# Substitutions in a minibinder against a Novosphingobium HTH crp-type domain-containing protein

The target is an HTH crp-type domain-containing protein from Novosphingobium, possibly represented here by a single domain.

Target sequence: MRSMMGRKLGHFVDLTDRDEQLLAYMLRSQTLFVGAGQDMIREGTRPTFVKIVMEGWAARYKILENGRRQIVGFLLPGDLCIPQAIMTMRLDHSIAAIDDLHCAMVHPEQLDAIEQESINIRRALAMDAQISLAIQREWTVNLGARAAPERIGCLICELYLRLKAVGMTEGSGYFCPLTQIDLAEAAGVSTVHVNRVIKQMRRADLIQWREQFIEIPDPLRLAQACGFRPSYLQMPF

Starting minibinder, 73 residues: MDYEEGMEYARRLIREEIKEIGSEKAAKLFYKVVERNAKYYIRRKKGKVTKKDIEEFVEDYREKHEFLKDQNR

Computed backbone of the complex, before any changes:
């Protein structure tokens, strides 16, 4: 019996049965439901609970002075979105639900106790934080150095591998609740441009996207077309 | 089983699973998520899906969402 968080962390370190039990008990804490499009937490808030995504997707975002929204990261099932380390700090960004969101809310002392008991869990969470930072470096490269088709293709590949790690893929396809507006806000381009890129990818048979499911007929071909390399995720493709 | 037969069976299994979820909100979300993914899974099988395949599919989702059963006692 492995949670989606346990599946993700198991890629980084070998988890014992005791480690899986510790995670499972933590995740049975309080719950939080956030409706699609609503904020889980706003910039400037001091968080009081650790939050872990159990179902649904969320986005980290900032609002610019001109009112525009920039998405700076996605949160997927199994992701630690509010860690215990920041309980004394005000958040520098907001988090909103993409689709209906279900989170575990965990007292920070409980997660501290788990890390104190298990060096495996402590190491896995540290590696997860480093992978999150690596993802941000890759997004910096996307926004600064790649054309829009490459940015969108790389994002599709990154999400595929992250979902595969937690068992949320079927073949080379996955549920993707992102709208073209969400993609535009993540990739730093207009929705018109996103629409054109998606149509081009469909025509080239690089992706199929229907009823909120993306299918990637040939993941290596898509990766080559957009210059995606999975090494920063520390996962095989 | 064809697509419609497979979906009818999947929905039946999902309804049985949600009886063990105390929160109505959590049960609705579980049903929505598993049914949505079942549609995709069964369609990919192109009429080659078995009852055992569907049972294993729903069981996998139940295991991933096991925490829901205890949250609402």
């Amino acid at each position: 019996m492995r949670s989606m968080m346990g599946r993700k962390l198991g890629h980084f370190v070998d988890l014992t049965d005791r480690d899986e039990q510790l995670l499972a008990y933590m995740l049975r804490s309080q719950t939080l439901f956030v409706g699609a499009g609503q904020d889980m937490i706003r910039e400037g808030t001091r968080p009081t609970f650790v939050k872990i995504v159990m179902e649904g997707w969320a986005a980290r975002y900032k609002i610019l002075e001109n009112g525009r929204r920039q998405i700076v990261g996605f949160l997927l099932p199994g992701d630690l979105c509010i860690p215990q380390a920041i309980m004394t700090m005000r958040l520098d960004h907001s988090i909103a639900a993409i689709d209906d969101l279900h989170c575990a809310m965990v007292h920070p002392e409980q997660l501290d106790a788990i890390e104190q008991e298990s060096i495996n869990i402590r190491r896995a969470l540290a590696m997860d934080a480093q992978i999150s930072l690596a993802i941000q470096r890759e997004w910096t490269v996307n926004l600064g150095a790649r054309a829009a088709p490459e940015r969108i293709g790389c994002l599709i590949c990154e999400l595929y591998l992250r979902l595969k790690a937690v068992g949320m893929t079927e073949g080379s396809g996955y549920f993707c609740p992102l709208t073209q507006i969400d993609l535009a806000e993540a990739a730093g381009v207009s929705t018109v441009h996103v629409n054109r890129v998606i149509k081009q990818m469909r025509r080239a048979d690089l992706i199929q996207w229907r009823e909120q499911f993306i299918e990637i007929p040939d993941p290596l071909r898509l990766a080559q077309a957009c210059g995606f390399r999975p090494s920063y995720l520390q996962m095989p493709f | 089983m064809d697509y419609e037969e497979g979906m009818e069976y999947a929905r039946r299994l999902i309804r049985e699973e949600i009886k063990e979820i105390g929160s109505e909100k959590a049960a609705k979300l579980f049903y929505k998520v598993v049914e949505r993914n079942a549609k995709y899974y069964i369609r990919r099988k192109k009429g080659k899906v078995t009852k055992k395949d569907i049972e294993e599919f729903v069981e996998d989702y139940r295991e991933k969402h096991e925490f829901l059963k205890d949250q609402n006692r």

The site spans helices, strands and loops of the target. It combines nonpolar side chains (M4, L27, F33, M54, M168, F175 and F213) with acidic ones (E55, D100, E170, E211 and E215) and the basic R7 and R28. The binder meets it mainly with helices 2 and 3.

All structures and binding effects described here are model predictions, and experiments might give different results. Each mutant is built from, and compared with, the best design so far, called the template.

## H65Y

H65Y is predicted to weaken binding greatly. In the starting design, H65 on binder helix 3 forms a hydrogen bond with target E55. The mutant has no reliable bound arrangement, so its contacts cannot be assessed. Tyrosine is longer than histidine but can also donate a hydrogen bond, and the chemistry alone does not explain the loss. The starting design remains the template.

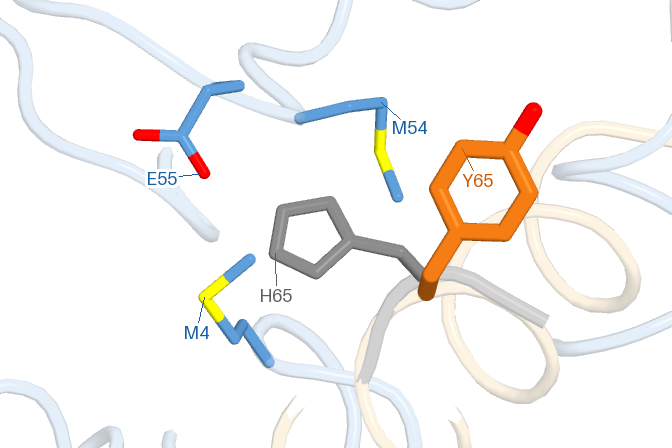
H65Y overlaid on the template's pose near target M4, M54 and E55, with the old side chain in gray, the new one in orange and target residues in blue. These views use one predicted model apiece and draw its polar contacts as dashes; the text goes by what most predictions agree on, which may be fewer bonds.

## K69F/Q71A

This pair is predicted to diminish binding sharply. Binder K69, on helix 3, has no lasting contact with the target, while Q71 in the following loop rests against target R28. The mutant cannot be placed on the target with confidence. Alanine offers R28 less surface and phenylalanine replaces a charge with a hydrophobic ring, so either could contribute. Neither is kept.

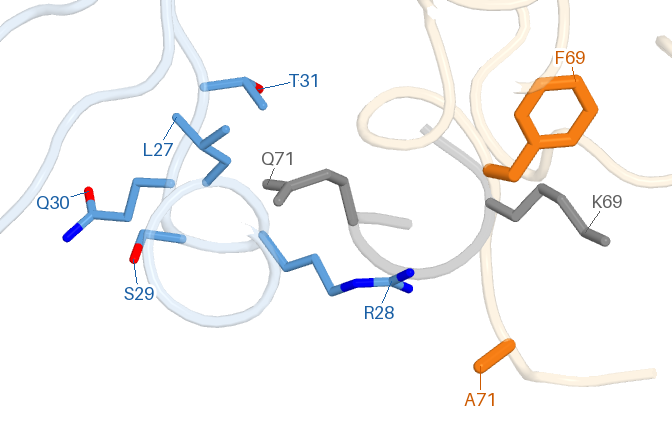
K69F/Q71A overlaid on the template's pose beside target L27, R28 and T31.

## D60N/L68I

A large drop in binding is predicted for D60N/L68I. On binder helix 3, D60 forms a salt bridge with target R7, and L68 lies against target H102. Both substitutions preserve size, yet no dependable complex emerges. Asparagine lacks the charge that complements R7, and isoleucine branches closer to the backbone, which suits a helix less well. Either could be responsible, and the template is unchanged.

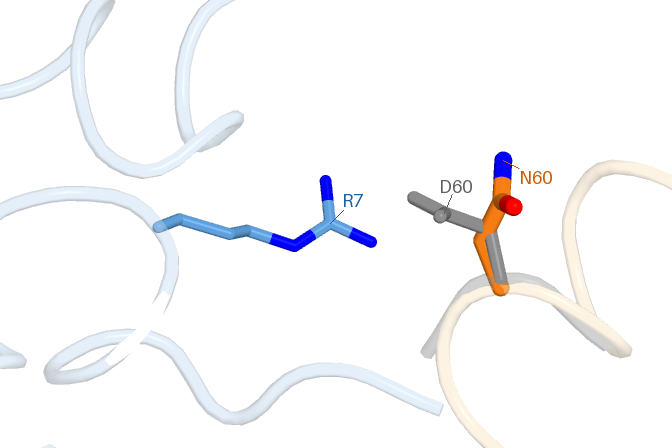
D60N/L68I overlaid on the template's pose, showing position 60 and target R7.

## L29M/Q71N

L29M/Q71N is predicted to strengthen binding. L29, on binder helix 2, touches target E55 and H102. Methionine retains these contacts and also reaches target F33, D100 and L101, plausibly because its flexible, unbranched chain can follow the strand surface. At binder position 71, the shorter asparagine still lies against target R28.

The wider reach of methionine is suggestive, but a double substitution cannot assign the gain to one residue. Both are carried into the new template.

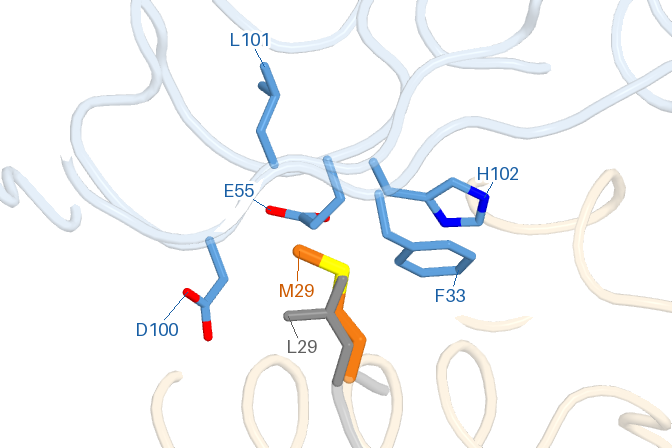
L29M among target F33, E55, D100, L101 and H102.

## H65Y/N71V

This combination is predicted to leave binding essentially unchanged. In the current template, binder H65 touches target M4 and hydrogen bonds to E55. Tyrosine does both and also packs against E55. Binder V71 keeps the contact with target R28, while binder F67 loses its contact with target H102.

Tyrosine can thus be accommodated at position 65, and the earlier H65Y result appears to depend on the surrounding sequence. With no clear gain, the template keeps H65 and N71.

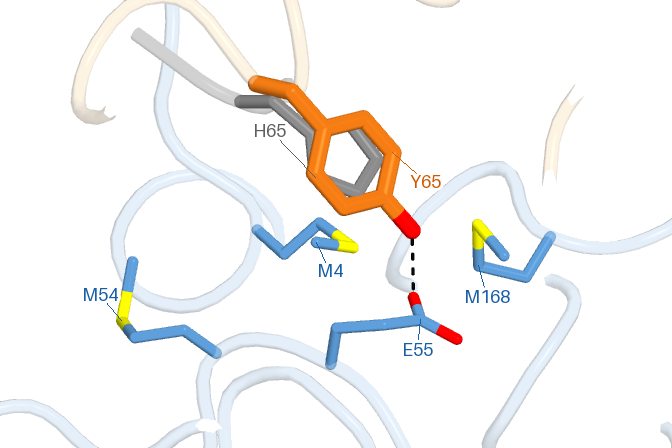
H65Y beside target M4, M54, E55 and M168.

## N37E/N72R

N37E/N72R is predicted to weaken binding severely. N37 on binder helix 2 sits against target F213, whereas N72 in the terminal loop makes no persistent contact. The mutant's position on the target is uncertain. A carboxylate may be poorly suited to an aromatic surface near acidic residues, although the added arginine could also matter. Both asparagines stay.

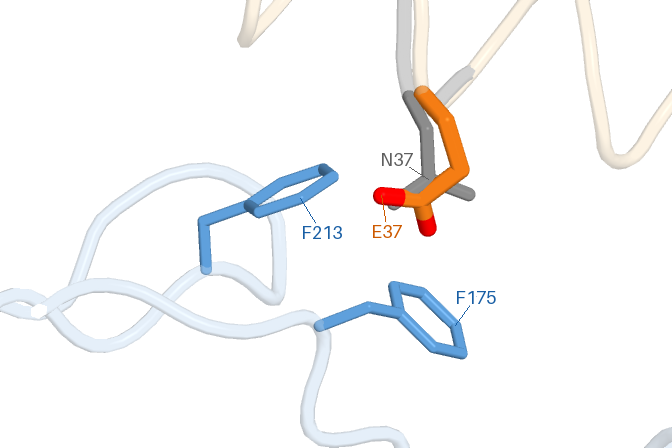
N37E/N72R overlaid on the template's pose, showing position 37 near target F175 and F213.

## R36F/Y40W

These substitutions are predicted to diminish binding substantially. On binder helix 2, R36 lies across target F175 and F213. One turn along, Y40 packs against target E170, G173 and F213 and hydrogen bonds to E215.

No convincing bound structure is obtained for the mutant. Phenylalanine lacks the positive charge that lets arginine interact favorably with aromatic faces, and tryptophan replaces the tyrosine hydroxyl with a bulkier ring system. These are possible causes that the pair cannot separate, and neither substitution is retained.

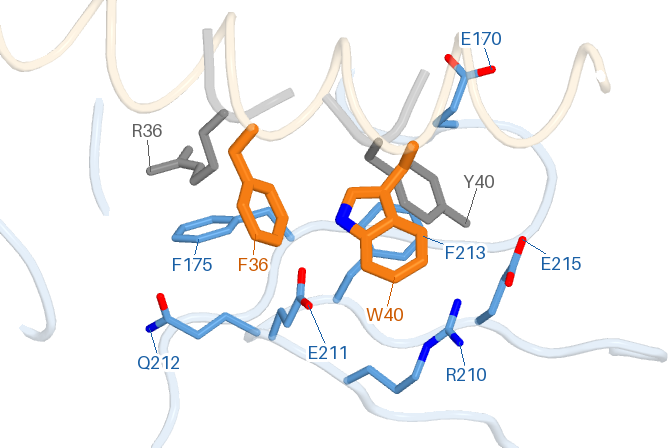
R36F/Y40W near target E170, F175, E211, F213 and E215.

## V34G

With V34G, the model predicts much weaker binding. V34 belongs to binder helix 2 and has no regular contact with the target, yet the mutant lacks a well-defined binding mode. The effect is probably indirect: glycine makes a helix more flexible and removes a side chain that may support the binder's fold. The template retains valine.

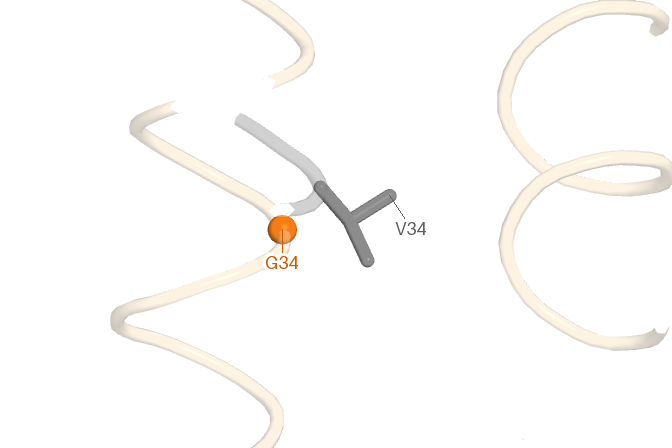
V34G in the binder, with no target residue close enough to be drawn.

## R44K/N71L

R44K/N71L is predicted to diminish binding greatly. In this template, R44 on binder helix 2 only grazes target E170, G171 and E215, and binder N71 contacts target R28. The mutant gives no trustworthy complex. Lysine keeps the charge but has less reach than arginine, while leucine makes the terminal loop more hydrophobic. The original contacts do little to explain so large an effect, and the pair is dropped.

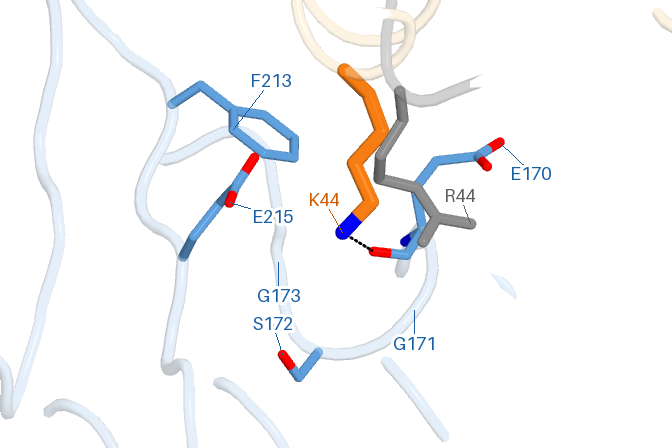
R44K near target E170, G171, F213 and E215.

## G22P/I54V

G22P/I54V is predicted to boost binding. Binder position 22 lies in the loop before helix 2, and binder position 54 lies in helix 3. Neither makes a sustained contact with the target before or after substitution, so direct contacts do not account for the gain. Proline may stiffen the loop, or the smaller valine may adjust packing within the binder. Both substitutions enter the template.

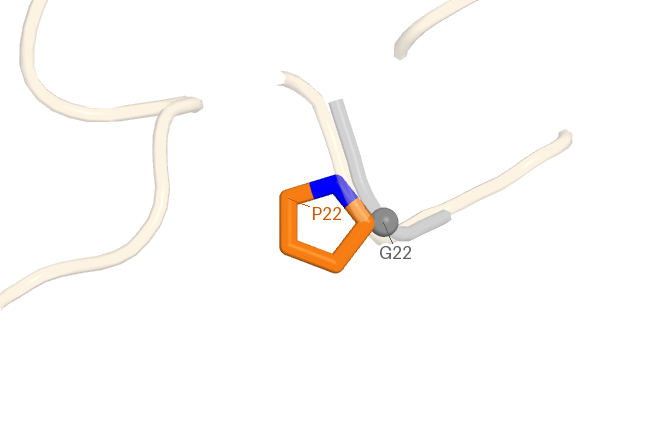
G22P in the binder, with no target residue near enough to appear.

## R36G/Y40D

For R36G/Y40D, binding is predicted to weaken drastically. The substitutions remove the binder side chains that cover target F175 and F213, including the tyrosine that hydrogen bonds to E215. The mutant cannot be reliably positioned. Glycine offers no replacement surface and may loosen helix 2, while aspartate would bring negative charge toward target E170 and E215. The template stands.

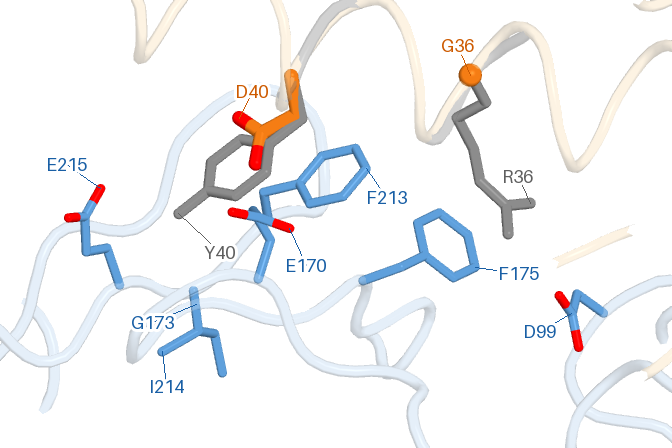
R36G/Y40D overlaid on the template's pose near target E170, F175, F213 and E215.

## R44K/L68M

This mutant is predicted to weaken binding. Binder R44 now forms salt bridges with both E170 and E215 of the target, whereas lysine keeps only the bridge to E215. At binder position 68, methionine packs against target H102, which leucine merely brushes. Elsewhere, binder E66 gains a salt bridge with target R28, and binder N37 loses contact with target F213.

The new contacts evidently do not compensate. Arginine's broad guanidinium group may suit the neighboring carboxylates better, consistent with both R44K mutants faring worse, although neither tests it alone. R44 and L68 remain.

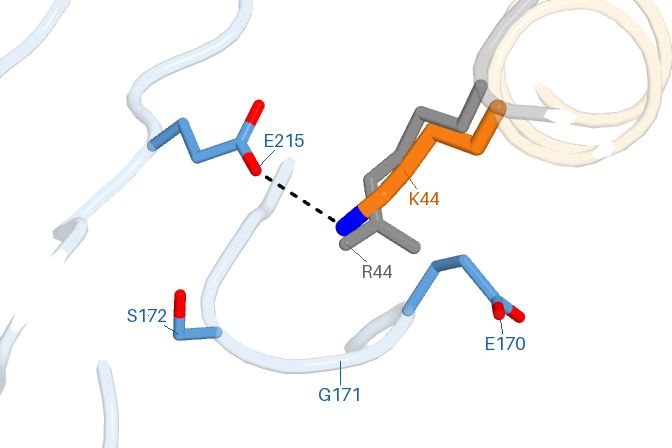
R44K beside target E170, G171, S172 and E215.

## M29R/R36D

M29R/R36D is predicted to cause a steep loss of binding. In the template, binder M29 fits against the target patch around F33, L101 and H102, and binder R36 covers target F175 and F213. No credible complex is found for the mutant. Arginine would bring a charge into a partly nonpolar patch, and aspartate is short and of the opposite charge to the residue it replaces. Either may be unfavorable, and neither is adopted.

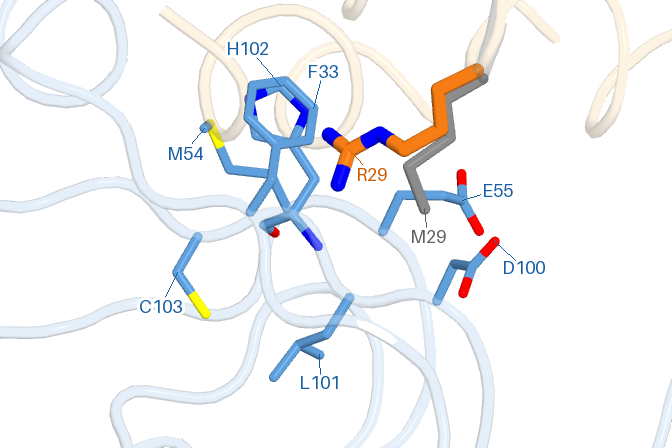
M29R/R36D overlaid on the template's pose, showing position 29 near target F33, E55, D100 and H102.

## F67Y

The single substitution F67Y is predicted to strengthen binding. On binder helix 3, both phenylalanine and tyrosine pack against target L27 and M54. The gain belongs to this substitution, but the unchanged contacts do not reveal its cause. One possibility is that the hydroxyl suits the polar edge of the patch while the ring preserves the nonpolar packing. Y67 joins the template.

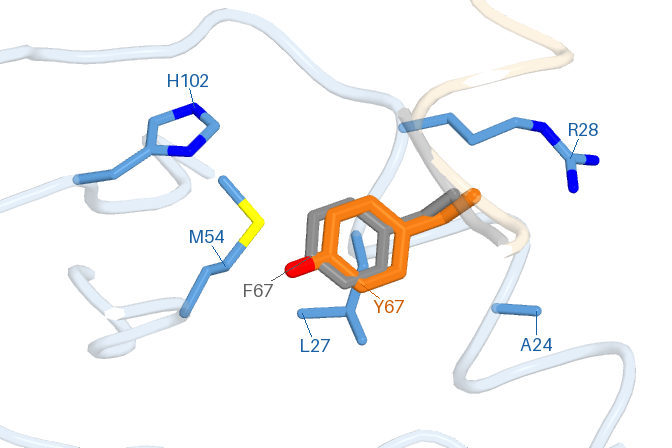
F67Y among target A24, L27, R28, M54 and H102.

## Y61E/E66M

Y61E/E66M is predicted to diminish binding markedly. On binder helix 3, Y61 packs against target M168, a contact that glutamate does not maintain. Binder E66 rests on target M1, whereas methionine only skims M1, S3 and A24.

Other contacts shift as well. Binder Y67 gains a hydrogen bond to the backbone of target M54 and binder N71 meets target T31, but binder N37 leaves target F213. Losing the aromatic cover over M168 is a plausible cause, though it is not isolated. The template is kept.

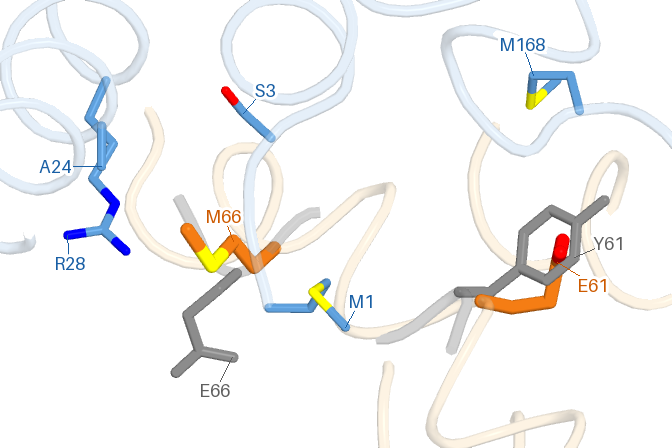
Y61E/E66M near target M1, S3, A24 and M168.

## K25W/H65K

Far weaker binding is predicted for K25W/H65K. K25 on binder helix 2 lies against target F33, and binder H65 touches target M4 while hydrogen bonding to E55. The mutant's bound arrangement is unresolved. Tryptophan may be too bulky beside F33, or lysine may fail to reproduce the ring packing of histidine despite a charge that complements E55. Neither is carried forward.

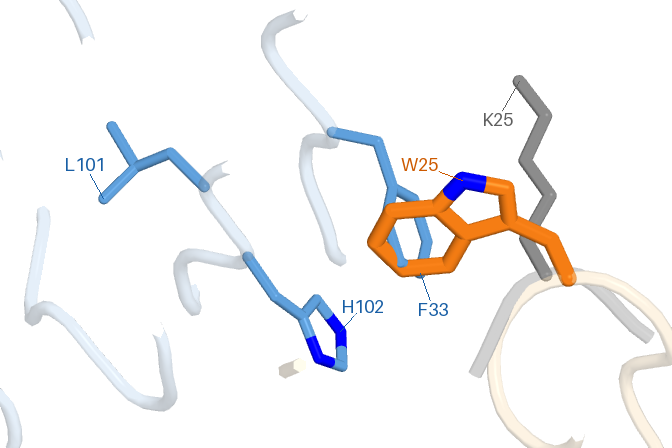
K25W/H65K overlaid on the template's pose, showing position 25 near target F33, L101 and H102.

## R36W/D70E

R36W/D70E is predicted to weaken binding by a wide margin. Binder R36 covers target F175 and F213, while D70 in the terminal loop packs against target R28 and forms a salt bridge with it. The mutant yields no dependable structure of the complex. Glutamate preserves the charge but lengthens the side chain, and tryptophan is rigid and uncharged. Every replacement of R36 accompanies a large loss, which points to arginine's value, although each comes with a second substitution. The template is unchanged.

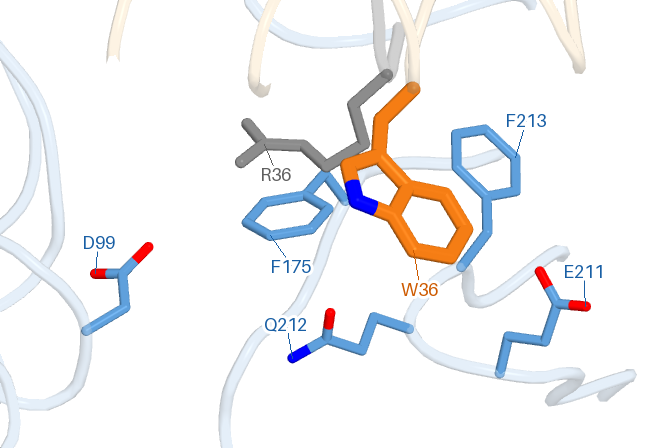
R36W near target D99, F175, E211 and F213.

## M29L

Restoring leucine with M29L is predicted to have little effect on binding. Binder M29 contacts target F33, E55, D100, L101 and H102, whereas leucine retains only E55. Methionine's broader contact therefore brings no clear advantage in this template, which cautions against crediting it alone for the gain from L29M/Q71N. The template keeps M29.

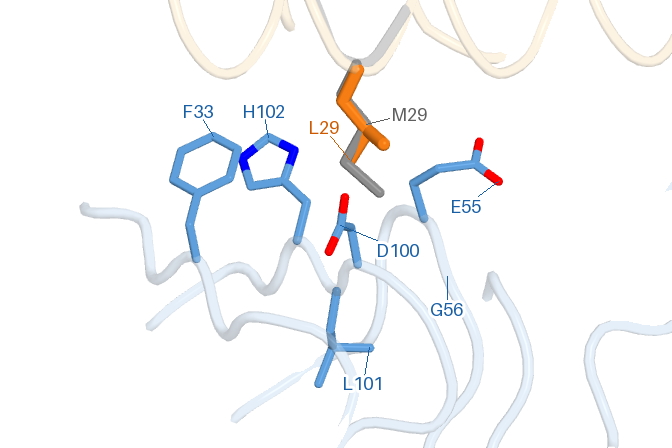
M29L beside target F33, E55, D100, L101 and H102.

## The final design and what the target favors

The best design carries G22P/L29M/I54V/F67Y/Q71N. It has a confidently modelled interface and is predicted to bind far more strongly than the starting design.

Final sequence: MDYEEGMEYARRLIREEIKEIPSEKAAKMFYKVVERNAKYYIRRKKGKVTKKDVEEFVEDYREKHEYLKDNNR

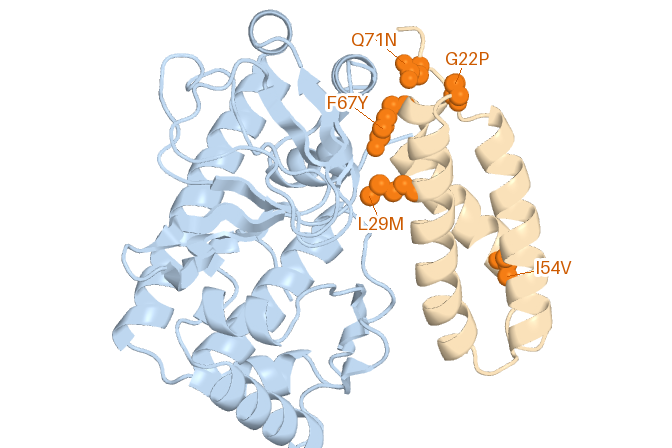
The final complex, with the target in pale blue, the binder in pale orange and side chains that differ from the start as orange spheres.

On binder helix 2, the predictions favor R36, N37 and Y40 over the target's aromatic patch at F175 and F213, with the Y40 hydroxyl reaching E215. Basic binder residues complement the surrounding acids: K32 pairs with target D100, R43 with E211 and R44 with E215. Binder K25 rests on target F33, and position 29 accepts methionine or leucine.

On binder helix 3, they favor Y61 against target M168, a hydrogen-bonding ring at position 65 beside target E55 and, most directly demonstrated, tyrosine over phenylalanine at position 67 against target L27 and M54. Binder aspartates at 60 and 70 meet target R7 and R28. Away from the interface, P22 and V54 are favored as a pair.

The predictions disfavor glycine at binder position 34. With less certainty, because the evidence comes from paired substitutions, they also argue against replacing R36, exchanging R44 for lysine, removing the charge at 60, and placing acidic side chains at binder positions 37, 40 or 61.